Reshaping a minibinder against archaeal ribonuclease P protein component 2

The surface that this binder covers on ribonuclease P protein component 2, an archaeal protein, combines helices, strands and loops, with hydrophobic side chains lying among charged ones. The binder, a 74-residue helical protein, meets it with its first two helices.

Target sequence: MKPMLPTLKEKKRYIVFEIISDEKISSILAKKTISDDCLKFLGELGVSRSGLMIISDQFKDNIGIVKANNKYVDEVKTALSLIKKIDNKKVIVNTIGVSGTLKKAKIKFIEKMEAK

Starting binder sequence: MSEKDREKSLDRIIKIVIEYLREQLDFFEDDPKKRKVVLNNLIKLIKFLQKLRGGPNSKLLDQLLKTLKKLLKQ

Modelled complex:
């Protein structure tokens, strides 16, 4: 019996997140804070191993998408959840969903924006 | 990398979680909806930390989880 598990070690996940705030959050500062806080939480090796990438063209209405190695999804979600300020504004960062493809993540992104 | 570095990282994470909890619950005291989001996020975080091996903090994590669940239910 041969499990086929190891060939998917570098499988990527797309994490859709929402920044909950009473104020509108600058996309540039949101991306900077996410990068900085994930680096602080994961360290330089962790960021490199996670393959963390903020999907730059998918940020609107405080909703965005990050890409990461499936082995690091929980760590990235944790780092996102611990963000408490962006641009000196109090925020809560919530993970809406995790998808195996960017296409599915964009659907969740659109669904959240339409539900506003 | 080293065992010492891992222990330092766990202690730092726990300190960050406690500071986050105190600060966010105080700030959102009068906002039950946002308060529930904070509590649920922390519950998820504590459950993740409990999956990490060999922590001298597992008793503290259990206590934090119980407290968070109580606050969520009131």
């Amino acid at each position: 019996m041969k499990p086929m598990l190891p060939t998917l070690k570098e499988k990527k996940r797309y994490i859709v997140f929402e920044i909950i705030s009473d104020e509108k959050i600058s996309s540039i500062l949101a991306k900077k804070t996410i990068s900085d806080d994930c680096l602080k939480f994961l360290g330089e090796l962790g960021v490199s191993r996670s393959g963390l990438m903020i999907i730059s063209d998918q940020f609107k209405d405080n909703i965005g998408i990050v890409k990461a190695n499936n082995k690091y999804v929980d760590e990235v979600k944790t780092a996102l959840s611990l963000i408490k300020k962006i641009d000196n504004k109090k925020v809560i960062v919530n993970t809406i969903g995790v998808s195996g493809t960017l296409k599915k993540a964009k659907i969740k992104f659109i669904e959240k924006m339409e539900a506003k | 990398m080293s065992e010492k570095d891992r222990e330092k990282s766990l202690d730092r994470i726990i300190k960050i979680v406690i500071e986050y909890l105190r600060e966010q619950l105080d700030f959102f005291e009068d906002d039950p909806k946002k308060r529930k989001v904070v509590l649920n996020n922390l519950i998820k975080l504590i459950k993740f930390l409990q999956k990490l091996r060999g922590g001298p903090n597992s008793k503290l994590l259990d206590q934090l989880l119980k407290t968070l669940k109580k606050l969520l239910k009131q």

The target's helices contribute Phe41, Thr78, Ser81 and Leu82, with acidic Asp74 and Glu75 nearby. Its strands offer Ile20, Ile92, Val93 and Asn94, and its loops carry Asp22, Lys84 and Lys90. Every structure and outcome here is a prediction, with no affinity measurement behind it. Each step makes substitutions in the binder and is compared with the baseline, the best design up to that point.

Step 1. Lys34Met, in helix 2, is computed to be unfavorable. The lysine lays its hydrocarbon stem against target Ile20 and Ile92 and forms a salt bridge with Asp22. Methionine offers similar length without the charge, and the model finds no reliable pose for the variant, which suggests that the salt bridge matters.

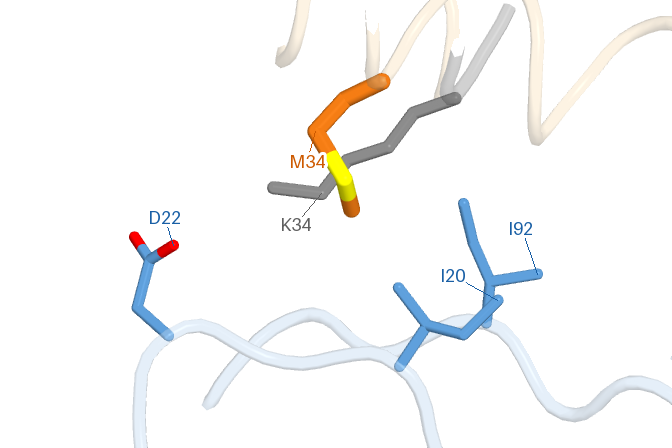
Lys34Met beside target Ile20, Asp22 and Ile92, with the old side chain gray, the new one orange and target residues blue. Each close-up shows one of several predicted models, with close polar atoms joined by dashes; the description keeps to bonds found in a majority of the models.

Step 2. Leu45His, also in helix 2, gives a poorer predicted binder. The leucine rests on target Thr78 and Leu82, whereas the histidine variant cannot be placed with confidence. A polar ring is probably a poor match for this largely hydrophobic patch.

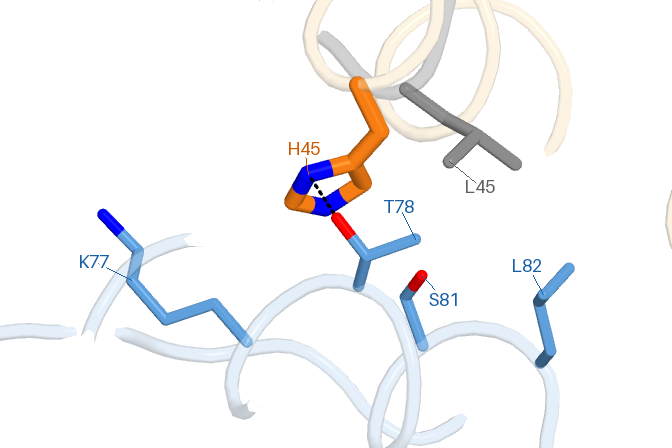
Leu45His with target Lys77, Thr78, Ser81 and Leu82.

Step 3. Arg12Lys, in helix 1, is predicted to be harmless but brings no gain. The arginine only grazes target Lys40, and the lysine makes no lasting contact, so there seems little to lose in this pose. The baseline keeps arginine.

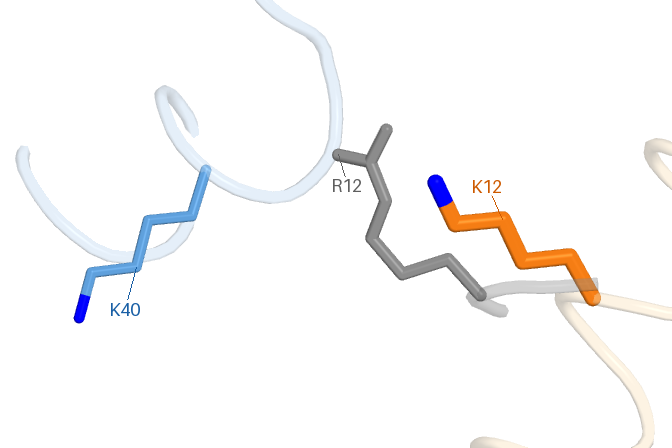
Arg12Lys near target Lys40.

Step 4. With Val37Gln and Asn41Ser together in helix 2, the design is less likely to bind, by the model. Val37 packs against target Ile20, Ile92 and Asn94, while Asn41 hydrogen-bonds to the backbone of Val93. The variant has no dependable pose. Glutamine may be too polar or serine too short, but their effects cannot be separated.

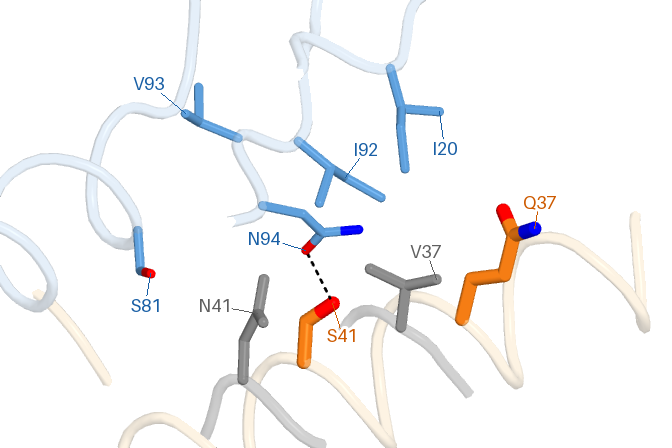
Val37Gln and Asn41Ser with target Ile20, Ser81, Ile92, Val93 and Asn94.

Step 5. Glu23Gln, in helix 1, is computed to be about neutral and is not kept. The glutamate forms salt bridges with target Lys84 and Lys90. Glutamine gives these up but hydrogen-bonds to Lys84 and still leans on it, while binder Phe27 and Phe28 add contacts with target Lys85 and Lys90, respectively. The negative charge appears dispensable.

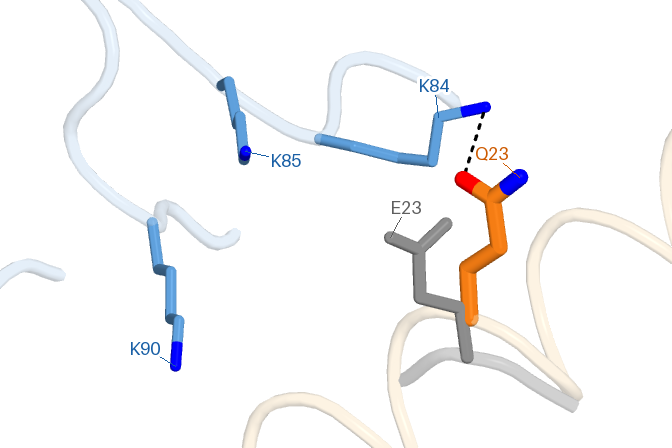
Glu23Gln with target Lys84, Lys85 and Lys90.

Step 6. Glu23Met combined with Asn41Glu is predicted to be harmful, and the binder's placement becomes uncertain. Methionine cannot reproduce the glutamate's polar contacts with the target lysines. Glutamate at position 41 lacks the amide that could donate a hydrogen bond to the backbone of target Val93. Either loss could be responsible.

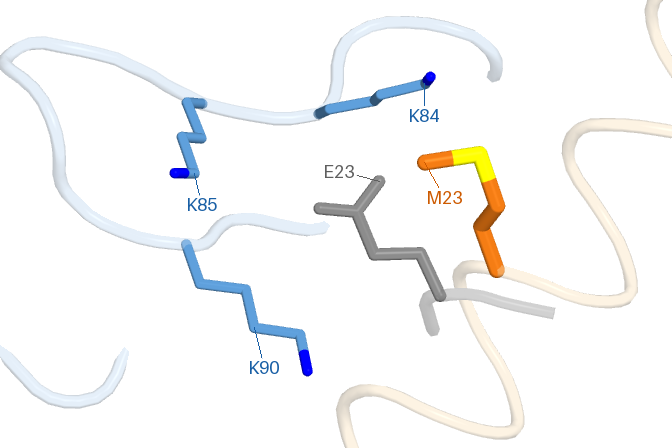
Glu23Met with target Lys84, Lys85 and Lys90.

Step 7. Phe27Glu, in helix 1, and Lys34Leu together make a poorer predicted binder, with no convincing pose. The pair removes both the ring that lies on target Lys90 and the charge that pairs with Asp22. The result echoes step 1, though it does not isolate position 34.

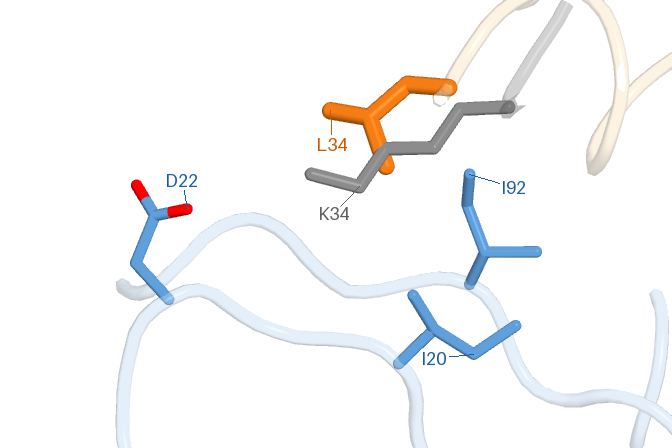
Lys34Leu with target Ile20, Asp22 and Ile92.

Step 8. Tyr20Trp, in helix 1, is computed to be unfavorable. The tyrosine sits against target Leu82 and Lys84 and hydrogen-bonds to the backbone of Ser81. No trustworthy pose emerges with tryptophan, perhaps because its double ring is too bulky for the site.

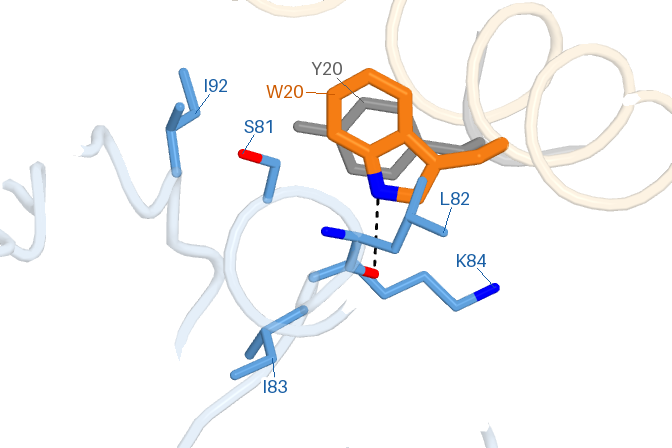
Tyr20Trp with target Ser81, Leu82, Ile83, Lys84 and Ile92.

Step 9. Leu45Asp leaves the design less likely to bind, by the model, and without a settled pose. Aspartate would put a charge where leucine covers target Thr78 and Leu82. Taken with step 2, this suggests that the position needs a nonpolar side chain.

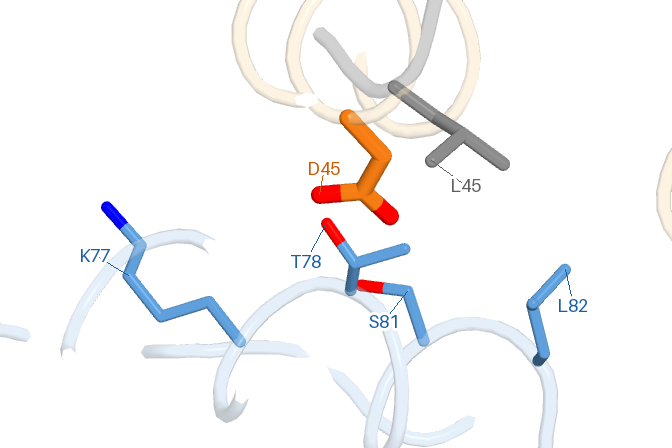
Leu45Asp, laid onto the earlier design's pose, with target Lys77, Thr78, Ser81 and Leu82.

Step 10. Phe48His, in helix 2, makes little difference to predicted binding, so phenylalanine stays. Its ring lies against target Asp74 and Glu75, and histidine retains the contact with Asp74. A smaller, more polar ring is apparently acceptable beside these acidic residues.

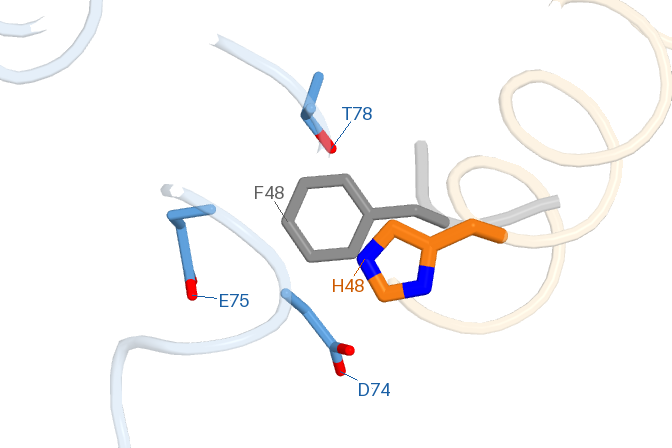
Phe48His with target Asp74, Glu75 and Thr78.

Step 11. Phe28Leu, in helix 1, gives a much better predicted binder and becomes the baseline. The phenylalanine packs against target Ile92, yet the leucine has no stable target contact. Elsewhere, binder Ile16 moves from target Leu82 to Phe41, Val17 joins it, and Arg12 hydrogen-bonds to that residue's backbone. Binder Gln24 loses its hydrogen bond to target Val91, and Phe27 leaves Lys90. The gain may come from helix 1 settling differently, since the leucine's own contacts do not explain it.

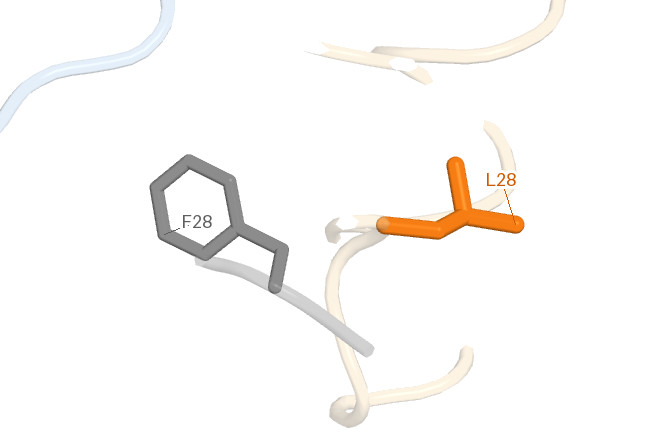
Phe28Leu, with the old binder laid onto the new pose and no target residue close enough to be drawn.

Step 12. Tyr20Phe is predicted to be helpful and is carried forward with Leu28. Removing the hydroxyl ends the hydrogen bond to the backbone of target Ser81, but the ring stays on Leu82 and regains contact with Lys84. Alongside the tryptophan result, this suggests that the snug fit of a single ring matters more than the hydrogen bond.

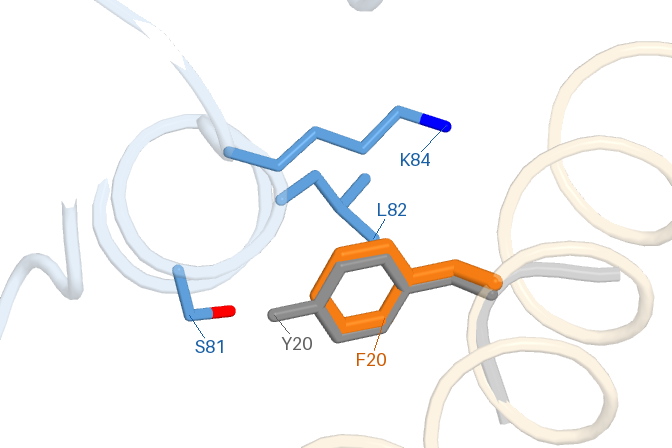
Tyr20Phe with target Ser81, Leu82 and Lys84.

Step 13. Phe48Ile is computed to be strongly unfavorable. In the current baseline the phenylalanine reaches target Phe41, Glu75 and Thr78, while isoleucine touches only Asp74. Binder Lys44 gains hydrogen bonds to target Asn94 and Thr95, but Lys34 comes away from Ile20 and Ile92. Since histidine is tolerated in the starting design, a flat ring may be what this position needs.

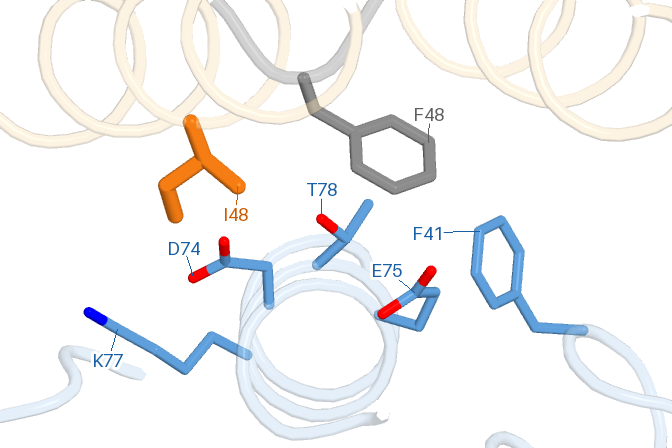
Phe48Ile with target Phe41, Asp74, Glu75, Lys77 and Thr78.

Step 14. Leu28Tyr with Leu45Ile makes the design more likely to bind, by the model, and both enter the baseline. Tyrosine restores packing on target Ile92. Isoleucine stays nonpolar and adds Ser81 to the contacts with Thr78 and Leu82. Target Glu44 now takes a backbone hydrogen bond from binder Ser9, a salt bridge from Arg12 and packing from Ile13. Meanwhile, Arg12 loses its hydrogen bonds to the target backbone, and binder Glu29 its salt bridge with Lys90. Neither substitution can be credited alone.

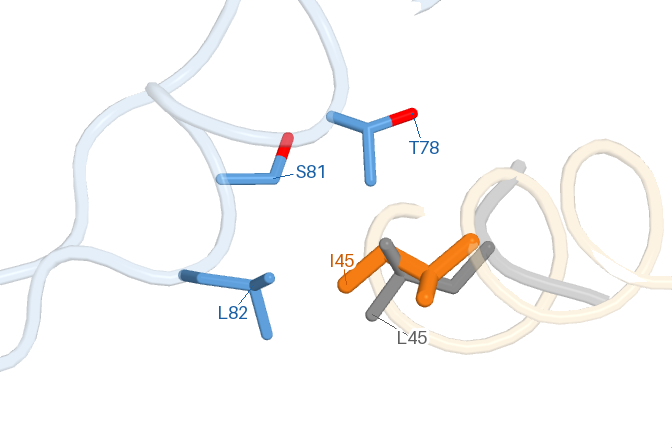
Leu45Ile with target Thr78, Ser81 and Leu82.

Step 15. Asp5Glu and Phe27Thr, both in helix 1, are predicted to be harmless together, with no gain, and are not adopted. Neither acid at position 5 holds on to the target. Threonine touches target Lys90, as phenylalanine does in this baseline, so that contact seems not to require a ring.

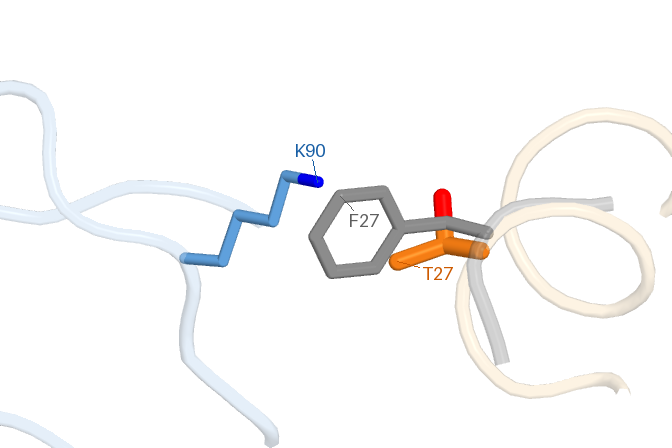
Phe27Thr beside target Lys90.

Step 16. Lys34Leu, this time alone, gives a much poorer predicted binder. Leucine still touches target Ile92 but loses Ile20 and the salt bridge with Asp22. The helix 1 contacts with target Glu44 also disappear. As with methionine, hydrophobic packing seems unable to replace a long side chain with a positive tip.

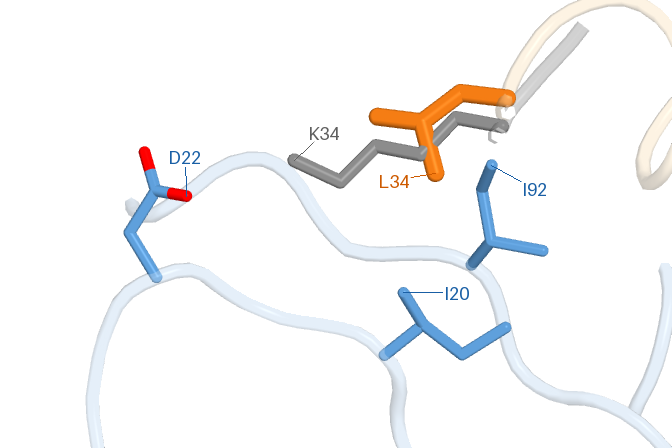
Lys34Leu with target Ile20, Asp22 and Ile92.

Step 17. Leu21Tyr in helix 1, paired with Lys66Asn in helix 3, is predicted to be very harmful. Neither position makes a persistent target contact before or after, so the contacts offer no explanation. A disturbance of the binder's own fold is one possibility.

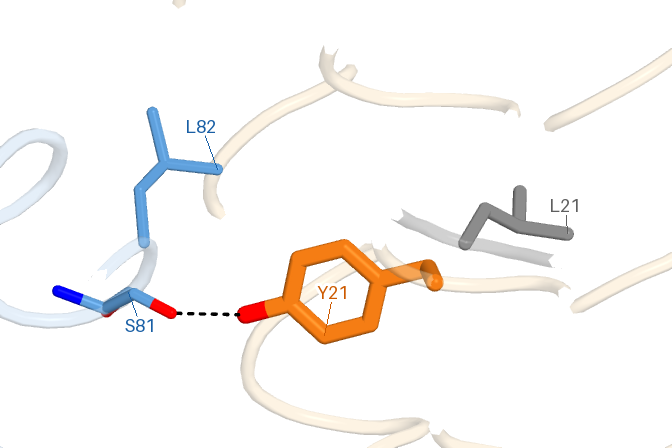
Leu21Tyr near target Ser81 and Leu82.

Step 18. Leu52Arg, in helix 2, makes the design far less likely to bind, by the model. The binder's leucine only brushes target Leu45, whereas arginine forms a salt bridge with Glu75. Binder Ile16 and Val37 gain packing on target Leu82 and Ile92, respectively, but Ser9, Arg12 and Ile13 all lose Glu44. The new salt bridge may come at the price of displacing helix 1.

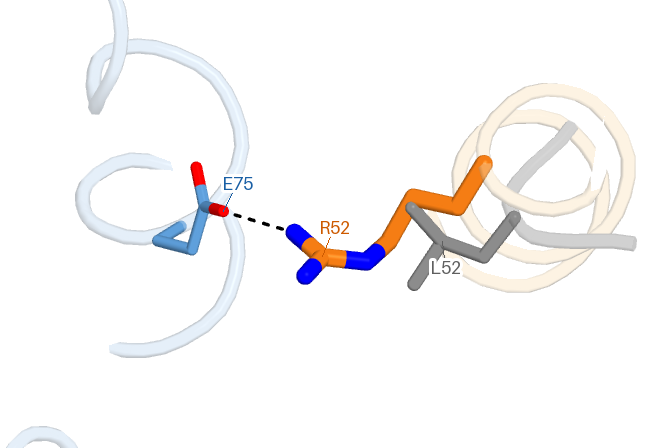
Leu52Arg near target Glu75, with the old binder laid onto the new pose.

The best design overall is the baseline from step 14, which differs from the start by Tyr20Phe, Phe28Tyr and Leu45Ile. It is a far better predicted binder than the starting design, and its interface is modelled with confidence.

Final binder sequence: MSEKDREKSLDRIIKIVIEFLREQLDFYEDDPKKRKVVLNNLIKIIKFLQKLRGGPNSKLLDQLLKTLKKLLKQ

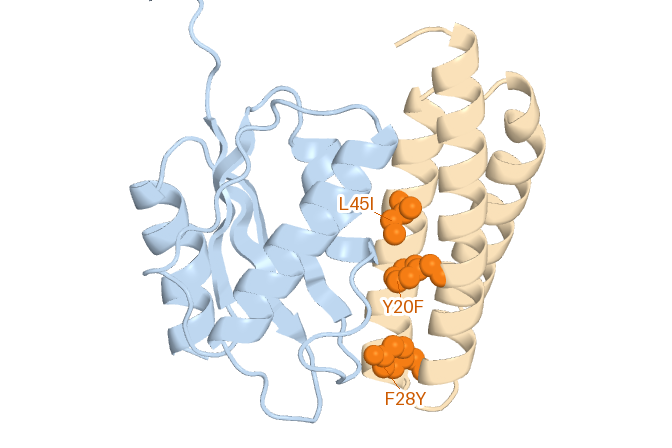
The final complex, with the target pale blue, the binder pale orange and side chains that differ from the start as orange spheres.

On the target's helices, the predictions favor a single nonpolar ring at binder position 20 against Leu82 and nearby Lys84, an aliphatic side chain at 45 over Thr78, Ser81 and Leu82, and a flat ring at 48 beside Asp74 and Glu75. Toward the strands, they favor lysine at 34, lying across Ile20 and Ile92 to reach Asp22. The best design also keeps Val37 and Asn41 there and sets Tyr28 on Ile92, although none of these is tested alone. Its Ser9, Arg12 and Ile13 engage target Glu44, contacts that vanish in some of the poorest predicted binders. Positions 23 and 27 appear more forgiving.

The predictions argue against tryptophan at binder position 20, an uncharged residue at 34, a polar or charged one at 45, isoleucine at 48 and arginine at 52. They also caution against judging a substitution by its own contacts, since an added salt bridge can accompany a large predicted loss, and a lost contact a large predicted gain.